The binder covered an exposed β-strand edge of the bacterial crossover junction endodeoxyribonuclease RuvC, together with an adjacent helix and a partly hydrophobic loop. All structures and binding effects reported here were computed, and none were measured.

Target sequence: MSNQVIILGLDPGTKITGFGVIRIEGHQYVPVDYGCIRPPSHYKLSERYLVICQGVEQLIDQHQPHAVVVETQYVSKNVQSAMKLGMARGVIMIAAKKRGIPIYEYAPSKAKLAVVGTGRASKYQVQGMVQRLLNLSIPPTPEDAADALALAICHAQMPILKQSQYET

Starting minibinder, 65 residues: MRVAEGEGKVVVIEIEEVERGFYVVRQFVTVDPRGIETPIEHQTIAKTEEEAERVAREAEERARR

Here is the predicted structure of the unmutated complex.
């Protein structure tokens, strides 16, 4: 009936992967669902990746998003952390591609610029602006979920003709 | 508080009325019924009590599959 676009934002991490789901309705962004995938603390790394994969698959099956949005990986001096994060991102991408969902990437600074108006926004500023933009009565928590919602909003604000530039 | 069990998963579901017209349906999903950790946590937004109840029932149904 309605031609509504649903966007699933994901903030990858091996301890906590944040997610945020919004629906575009006319000129408004409607918050649908948000939260996190938190693998049990005693799981080995490979077991954590499986939990992340299964959690993302469940979210996709539940919400049937038109797009999955992730943060572009920033390469830091901590190579081990970067490798682990890269694998979590790979798991997410495979989960989405198996279901035929296009995947988009945005830099952290671009998501912050879209939501707050500056690429150097604090976590508190992002959380507050996400709350305001989505008309939430309480701040979105945990902050990983707020970051994921920010990614979804960033994509939603991108003109359709420019979105392909960020498809990965 | 609601608890739903399916093969290999347990879901705890709570509805919170934050204010009139703003409900949060919290879901805590585990794949290990013996564990106290909930690897998936949802916060689903509903505008009416009826919608919140529907969200909760859908979460229970998913847990049983």
């Amino acid at each position: 009936m309605s031609n509504q676009v649903i966007i699933l934002g994901l903030d990858p991490g091996t301890k906590i992967t944040g997610f945020g789901v919004i629906r575009i309705e006319g000129h408004q962004y409607v918050p649908v669902d948000y939260g996190c995938i938190r693998p049990p603390s005693h799981y080995k790394l490979s077991e954590r990746y499986l939990v992340i994969c299964q959690g993302v698959e469940q979210l996709i099956d539940q919400h049937q998003p038109h797009a999955v949005v992730v943060e572009t990986q920033y390469v830091s001096k901590n190579v081990q952390s970067a490798m682990k994060l890269g694998m979590a991102r790979g798991v997410i991408m495979i989960a989405a591609k198996k279901r035929g969902i296009p995947i988009y990437e945005y830099a952290p600074s671009k998501a912050k610029l879209a939501v707050v108006g500056t690429g150097r926004a604090s976590k508190y500023q992002v959380q507050g602006m996400v709350q305001r933009l989505l008309n939430l009565s309480i701040p979105p928590t945990p902050e990983d979920a707020a970051d994921a919602l920010a990614l979804a909003i960033c994509h939603a604000q991108m003109p359709i003709l420019k979105q392909s530039q960020y498809e990965t | 508080m609601r608890v739903a069990e399916g093969e290999g998963k347990v879901v705890v579901i709570e509805i919170e009325e934050v204010e009139r017209g703003f409900y949060v349906v919290r879901q805590f999903v585990t794949v290990d019924p013996r564990g106290i950790e909930t690897p998936i946590e949802h916060q689903t937004i509903a505008k009416t009590e009826e919608e919140a109840e529907r969200v909760a029932r859908e979460a229970e149904e998913r847990a049983r599959r």

The binder's fourth strand paired with the target edge, with P39, E41, Q43 and I45 making backbone hydrogen bonds to target R38, C36, Y34 and V32, respectively. Binder V18, E19 and F22 met the target loop at L136 to I138. Each mutant was built on and compared with the best design so far, termed the template. Residues belong to the binder unless assigned to the target.

Q43I was predicted to bind worse than the starting template. Isoleucine retained the strand pairing and packing with target Y34 but could not make the glutamine's hydrogen bond to the backbone of target T141. T44 and I45 also lost hydrogen bonds to target D33 and V32, suggesting that this end of the strand had loosened.

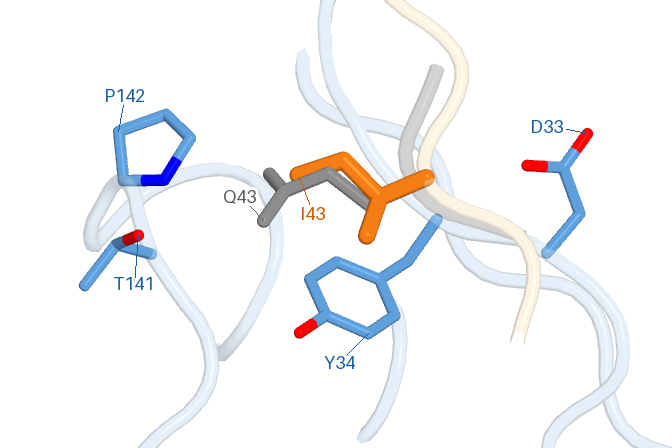
Q43I near target D33, Y34 and T141, with the old side chain gray, the new one orange and target residues blue. Dashes in these pictures mark polar contacts in a single prediction; only those that persist from model to model count as bonds in the text.

For P39E+E41L+Q43Y, the predicted effect on binding was neutral, and the template was retained. All three strand positions stayed paired. The E41 salt bridge to target R38 and the Q43 hydrogen bonds to target D33 and T141 disappeared, while E39 gained contact with target V51, possibly offsetting those losses.

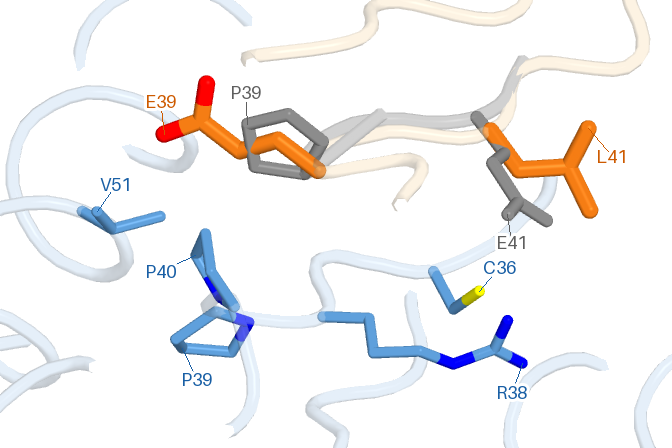
P39E and E41L beside target C36, R38 and V51.

H42N gave a large loss of predicted affinity, and no reliable binding mode was found. The histidine had rested against target F19 and hydrogen-bonded to target D33. Asparagine is also polar, but was probably too short to make both contacts from the paired strand.

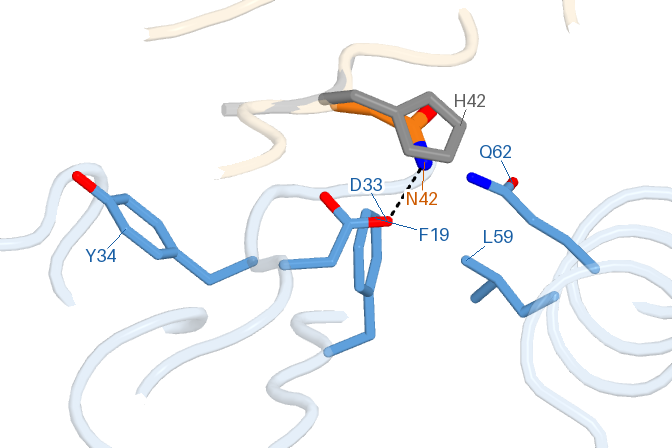
H42N near target F19, D33 and Q62.

Against the template, E41H+Q43H was computed to bind far worse, with no dependable placement on RuvC. Histidines replaced the acid facing target R38 and the amide reaching target T141. Loss of the charge pair was a plausible cause, although the two effects could not be separated.

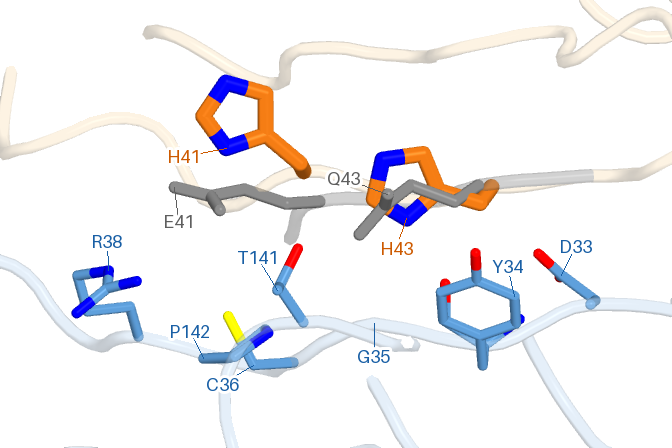
E41H+Q43H superposed on the template pose, with target Y34, C36, R38 and T141.

For I40D+E41M+Q43V, the binding prediction was strongly unfavorable and the complex was poorly defined. I40 had lain against target I37 and G55, a nonpolar patch where aspartate would be costly to bury. The polar side chains serving target R38 and T141 were removed as well, so any of the three could have contributed.

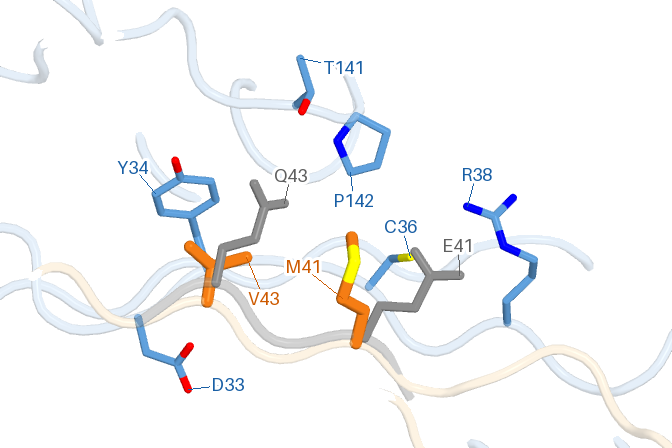
E41M and Q43V on the template pose, near target Y34, C36 and R38.

E19H+H42Q produced a gain in predicted affinity and became the template. H19, on the second strand, kept the hydrogen bond to target S137 and added packing against it. Q42 preserved the contacts with target F19 and D33 and formed a new hydrogen bond to target Q62. Longer than asparagine, glutamine apparently could bridge the target's strand and helix, although its share of the gain was not isolated.

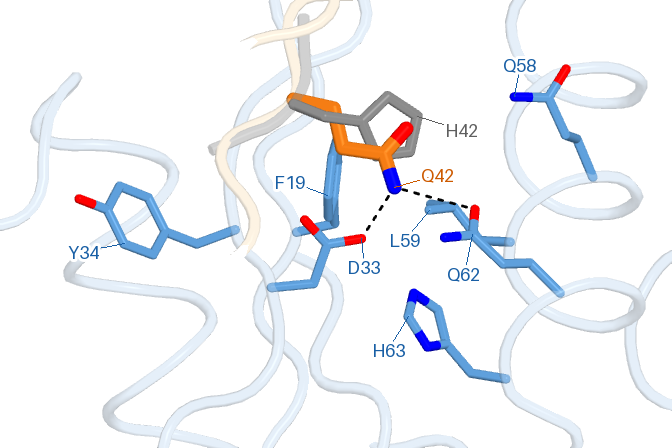
H42Q among target F19, D33, L59 and Q62.

Relative to the new template, P33K+E41I+T44V was predicted to bind far worse and could not be placed reliably. P33, in a loop, had made no persistent target contact. The strand substitutions removed the groups that bonded to target R38 and D33, probably depriving those charges of useful partners.

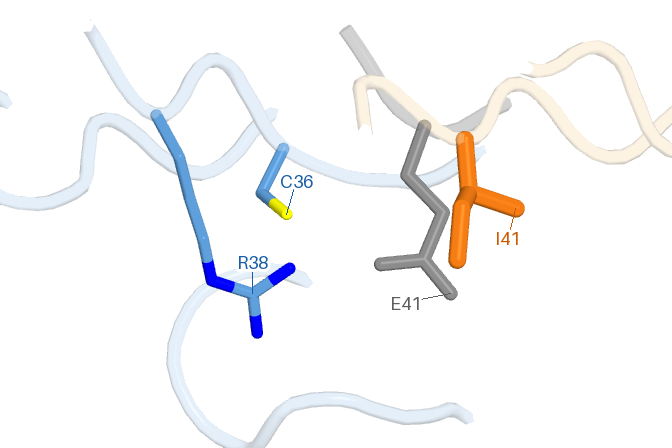
E41I overlaid on the template pose beside target C36 and R38.

For E37K+E41I+Q43H, the computed effect was strongly unfavorable, and no convincing complex emerged. Loop residue E37 had contacted target P40 and hydrogen-bonded to target S41. Removing two acids and adding a lysine may have made this stretch less suited to the region around target R38.

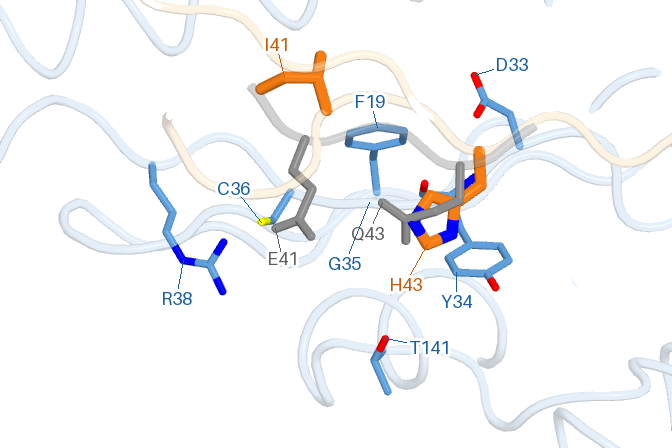
E41I and Q43H on the template pose, with target Y34, C36 and R38.

V18F+H19E+Q43H left predicted affinity about level and was not carried forward. F18 contacted target I138 as valine had, and E19 maintained the contacts with target S137. H43 added a hydrogen bond from its backbone to target D33, while I45 lost its packing with target Y34. These small exchanges were consistent with the neutral result.

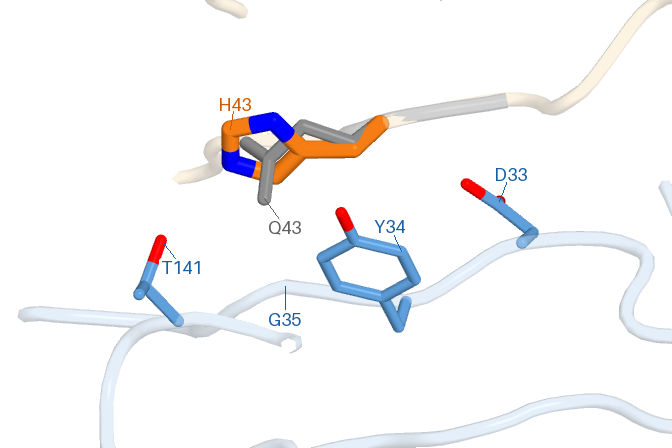
Q43H beside target D33, Y34, G35 and T141.

Compared with the template, D32F+E37P+E41N was modelled as a far weaker binder, without a settled pose. D32 had no steady target partner. Proline removed the side chain near target S41 and may have constrained the loop, while neutral asparagine could not form the salt bridge to target R38.

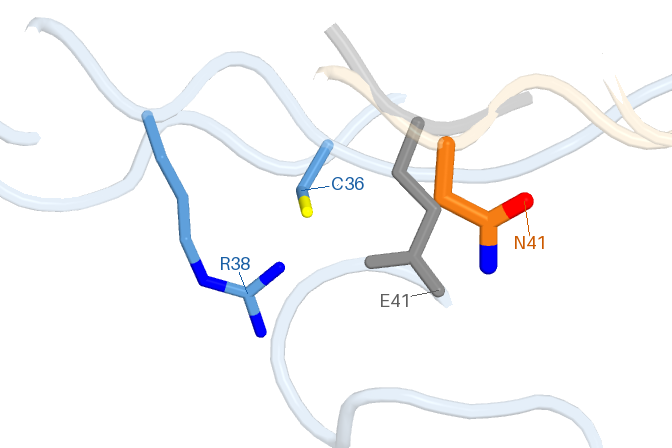
E41N superposed on the template pose, near target C36 and R38.

For P39L+Q42W+T44K, the predicted effect was strongly unfavorable, and the binding mode was uncertain. Tryptophan may have been too bulky for the site between target F19 and Q62. The mutant also gave up the proline lying against target P40 and the threonine bonded to target D33, leaving the cause unresolved.

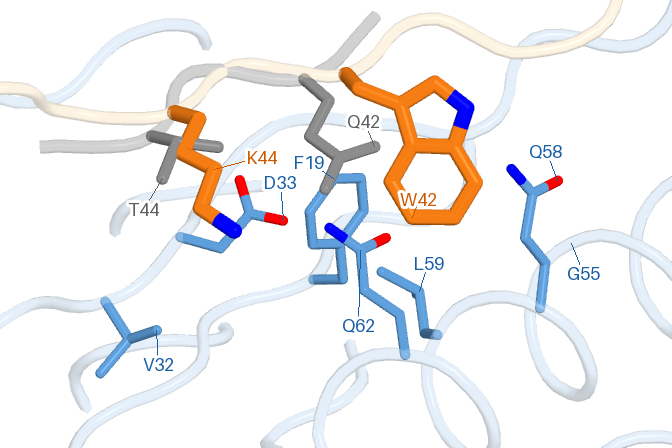
Q42W and T44K near target F19, V32, D33 and Q62.

E41I alone caused a large loss of predicted affinity, with no reliable pose. This isolated the importance of position 41, most likely through its salt bridge to target R38, and could account for the earlier losses involving E41I. Leucine had nevertheless been tolerated in P39E+E41L+Q43Y. E39 may have supplied compensating charge there, although it formed no modelled salt bridge.

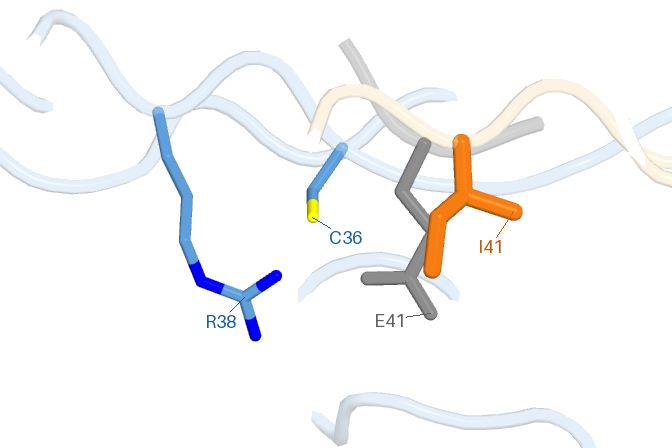
E41I on the template pose, with target C36 and R38.

Against the template, E37R+E41A+R62E was predicted to bind far worse, and its position was ill defined. Alanine removed the partner of target R38, and R37 introduced a potentially repulsive charge nearby. R62E also reversed the charge of a helix residue that had touched target Q62, with unknown separate effect.

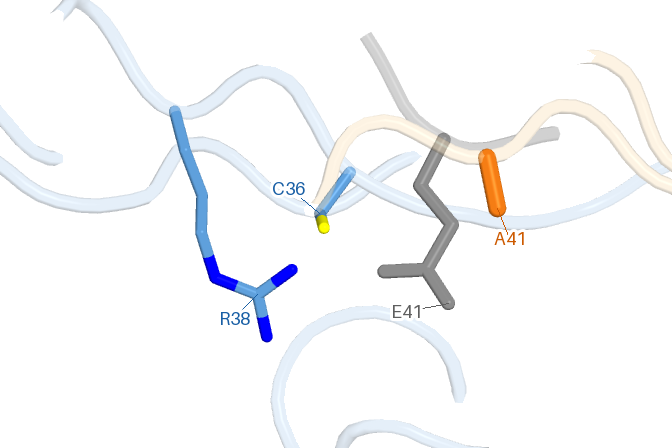
E41A overlaid on the template pose beside target C36 and R38.

For H19Y+F22M+E41D, the binding prediction was strongly unfavorable, with no trustworthy complex. Aspartate kept the negative charge but may have been too short to engage target R38. The other substitutions altered side chains lying against target L136 and S137, so a length requirement at position 41 remained tentative.

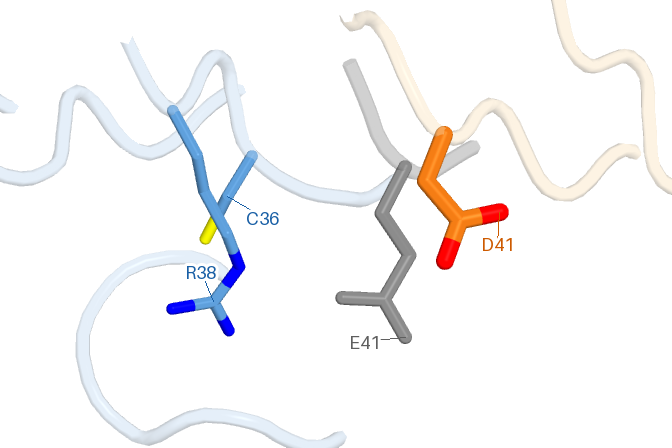
E41D next to target C36 and R38.

R26H+I40M+Q43H raised predicted affinity and became the template. M40 extended the packing from target I37 to target F19, G55 and L59, and H43 stayed paired with target Y34. On the third strand, R26 had only grazed target I138, and H26 made no lasting contact. The gain could not be assigned to any one substitution.

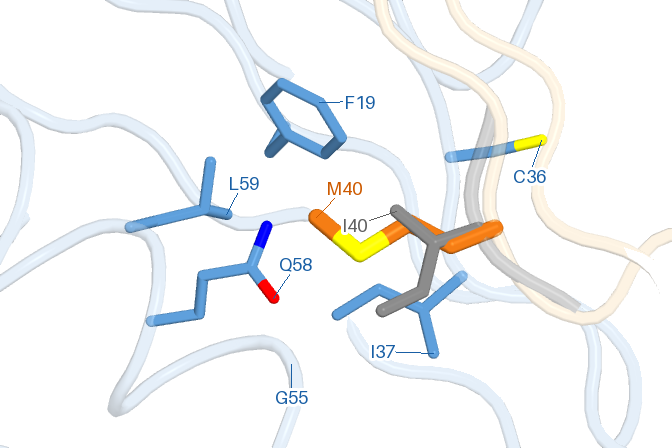
I40M among target F19, I37, G55 and L59.

Relative to that template, the reversion M40I was predicted to bind better and was carried forward. Isoleucine contacted target I37, G55 and Q58, and its β-branched shape may have suited the strand better. The preceding binder loop also changed partners: P33 met target Q54, I36 met target L50, and E37 traded some contacts with target P40 and S41 for a backbone hydrogen bond to target Y43. The previous gain therefore probably came from R26H, Q43H or both, although their contacts did not explain it.

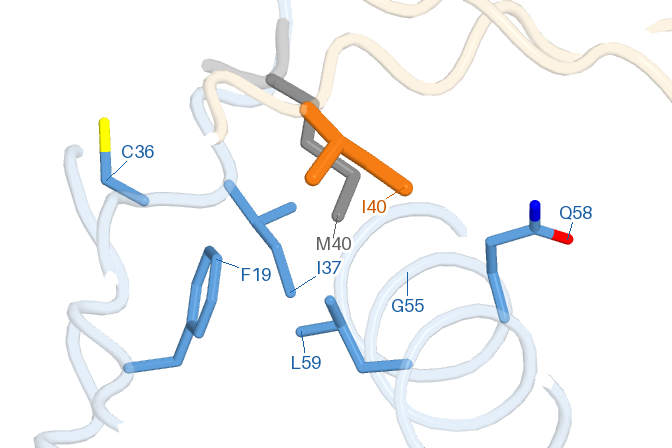
M40I near target F19, I37, G55 and Q58.

For E41Q+R62K, the computed effect on binding was strongly unfavorable, and no dependable pose remained. Lysine conserved the positive charge beside target Q62, whereas glutamine kept the shape of E41 but removed its charge. Loss of the salt bridge to target R38 was the likelier cause, though R62K was not tested alone.

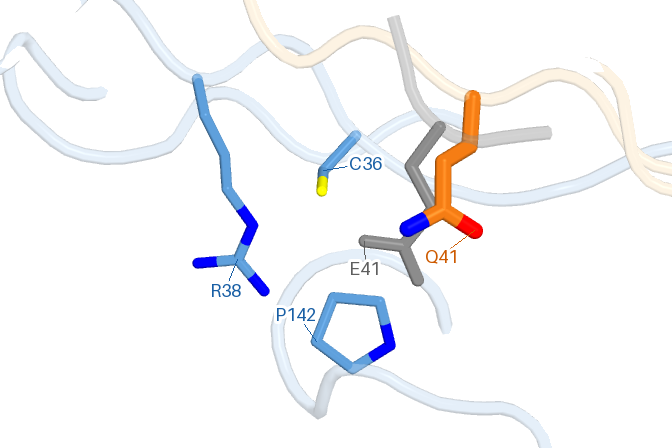
E41Q on the template pose, with target C36, R38 and P142.

I36G+I45L lowered predicted affinity and was not retained. L45 kept the contacts of isoleucine and added packing with target V32. G36 lost the contacts with target Y43, L50 and Q54, while P33 and T38 lost packing with target Q54 and V51, and E37 returned to target P40 and S41. This pattern pointed to the loop substitution, without isolating it.

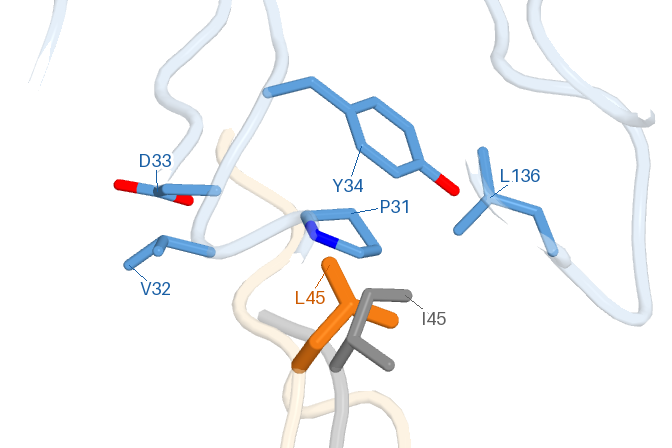
I45L among target P31, V32, Y34 and L136.

The best design overall was the template obtained after M40I. It differed from the start by E19H+R26H+H42Q+Q43H, had a confidently modelled interface and was predicted to bind far better.

Final sequence: MRVAEGEGKVVVIEIEEVHRGFYVVHQFVTVDPRGIETPIEQHTIAKTEEEAERVAREAEERARR

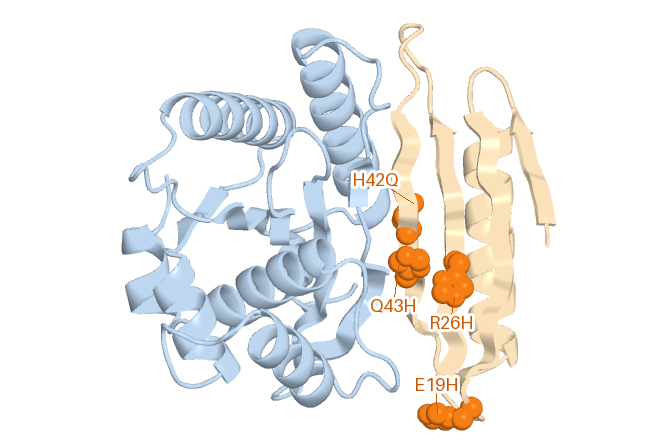
The final complex, with the target pale blue, the binder pale orange and side chains differing from the start as orange spheres.

Overall, the predictions favored a binder strand paired with the RuvC edge through positions 39, 41, 43 and 45. Its preferred side chains were glutamate at 41 for target R38, isoleucine at 40 against target I37 and G55, and an aliphatic residue at 45 between target P31, Y34 and L136. The best design also had glutamine at 42 linking target D33 and Q62, histidine at 43 against target Y34, and threonine at 44 bonded to target D33, although none was tested in isolation. On the flanks, V18, H19 and F22 covered target L136 to I138, and hydrophobic I36 lay against target Y43 and L50.

The predictions disfavored removing the charge at 41, with one tolerated exception, as well as asparagine at 42 and isoleucine at 43. Combined substitutions also cautioned against aspartate at 40 or 41, tryptophan at 42 and glycine at 36. Broader contact alone was a poor guide, since methionine at 40 reached more of the target than isoleucine yet was predicted to bind less well.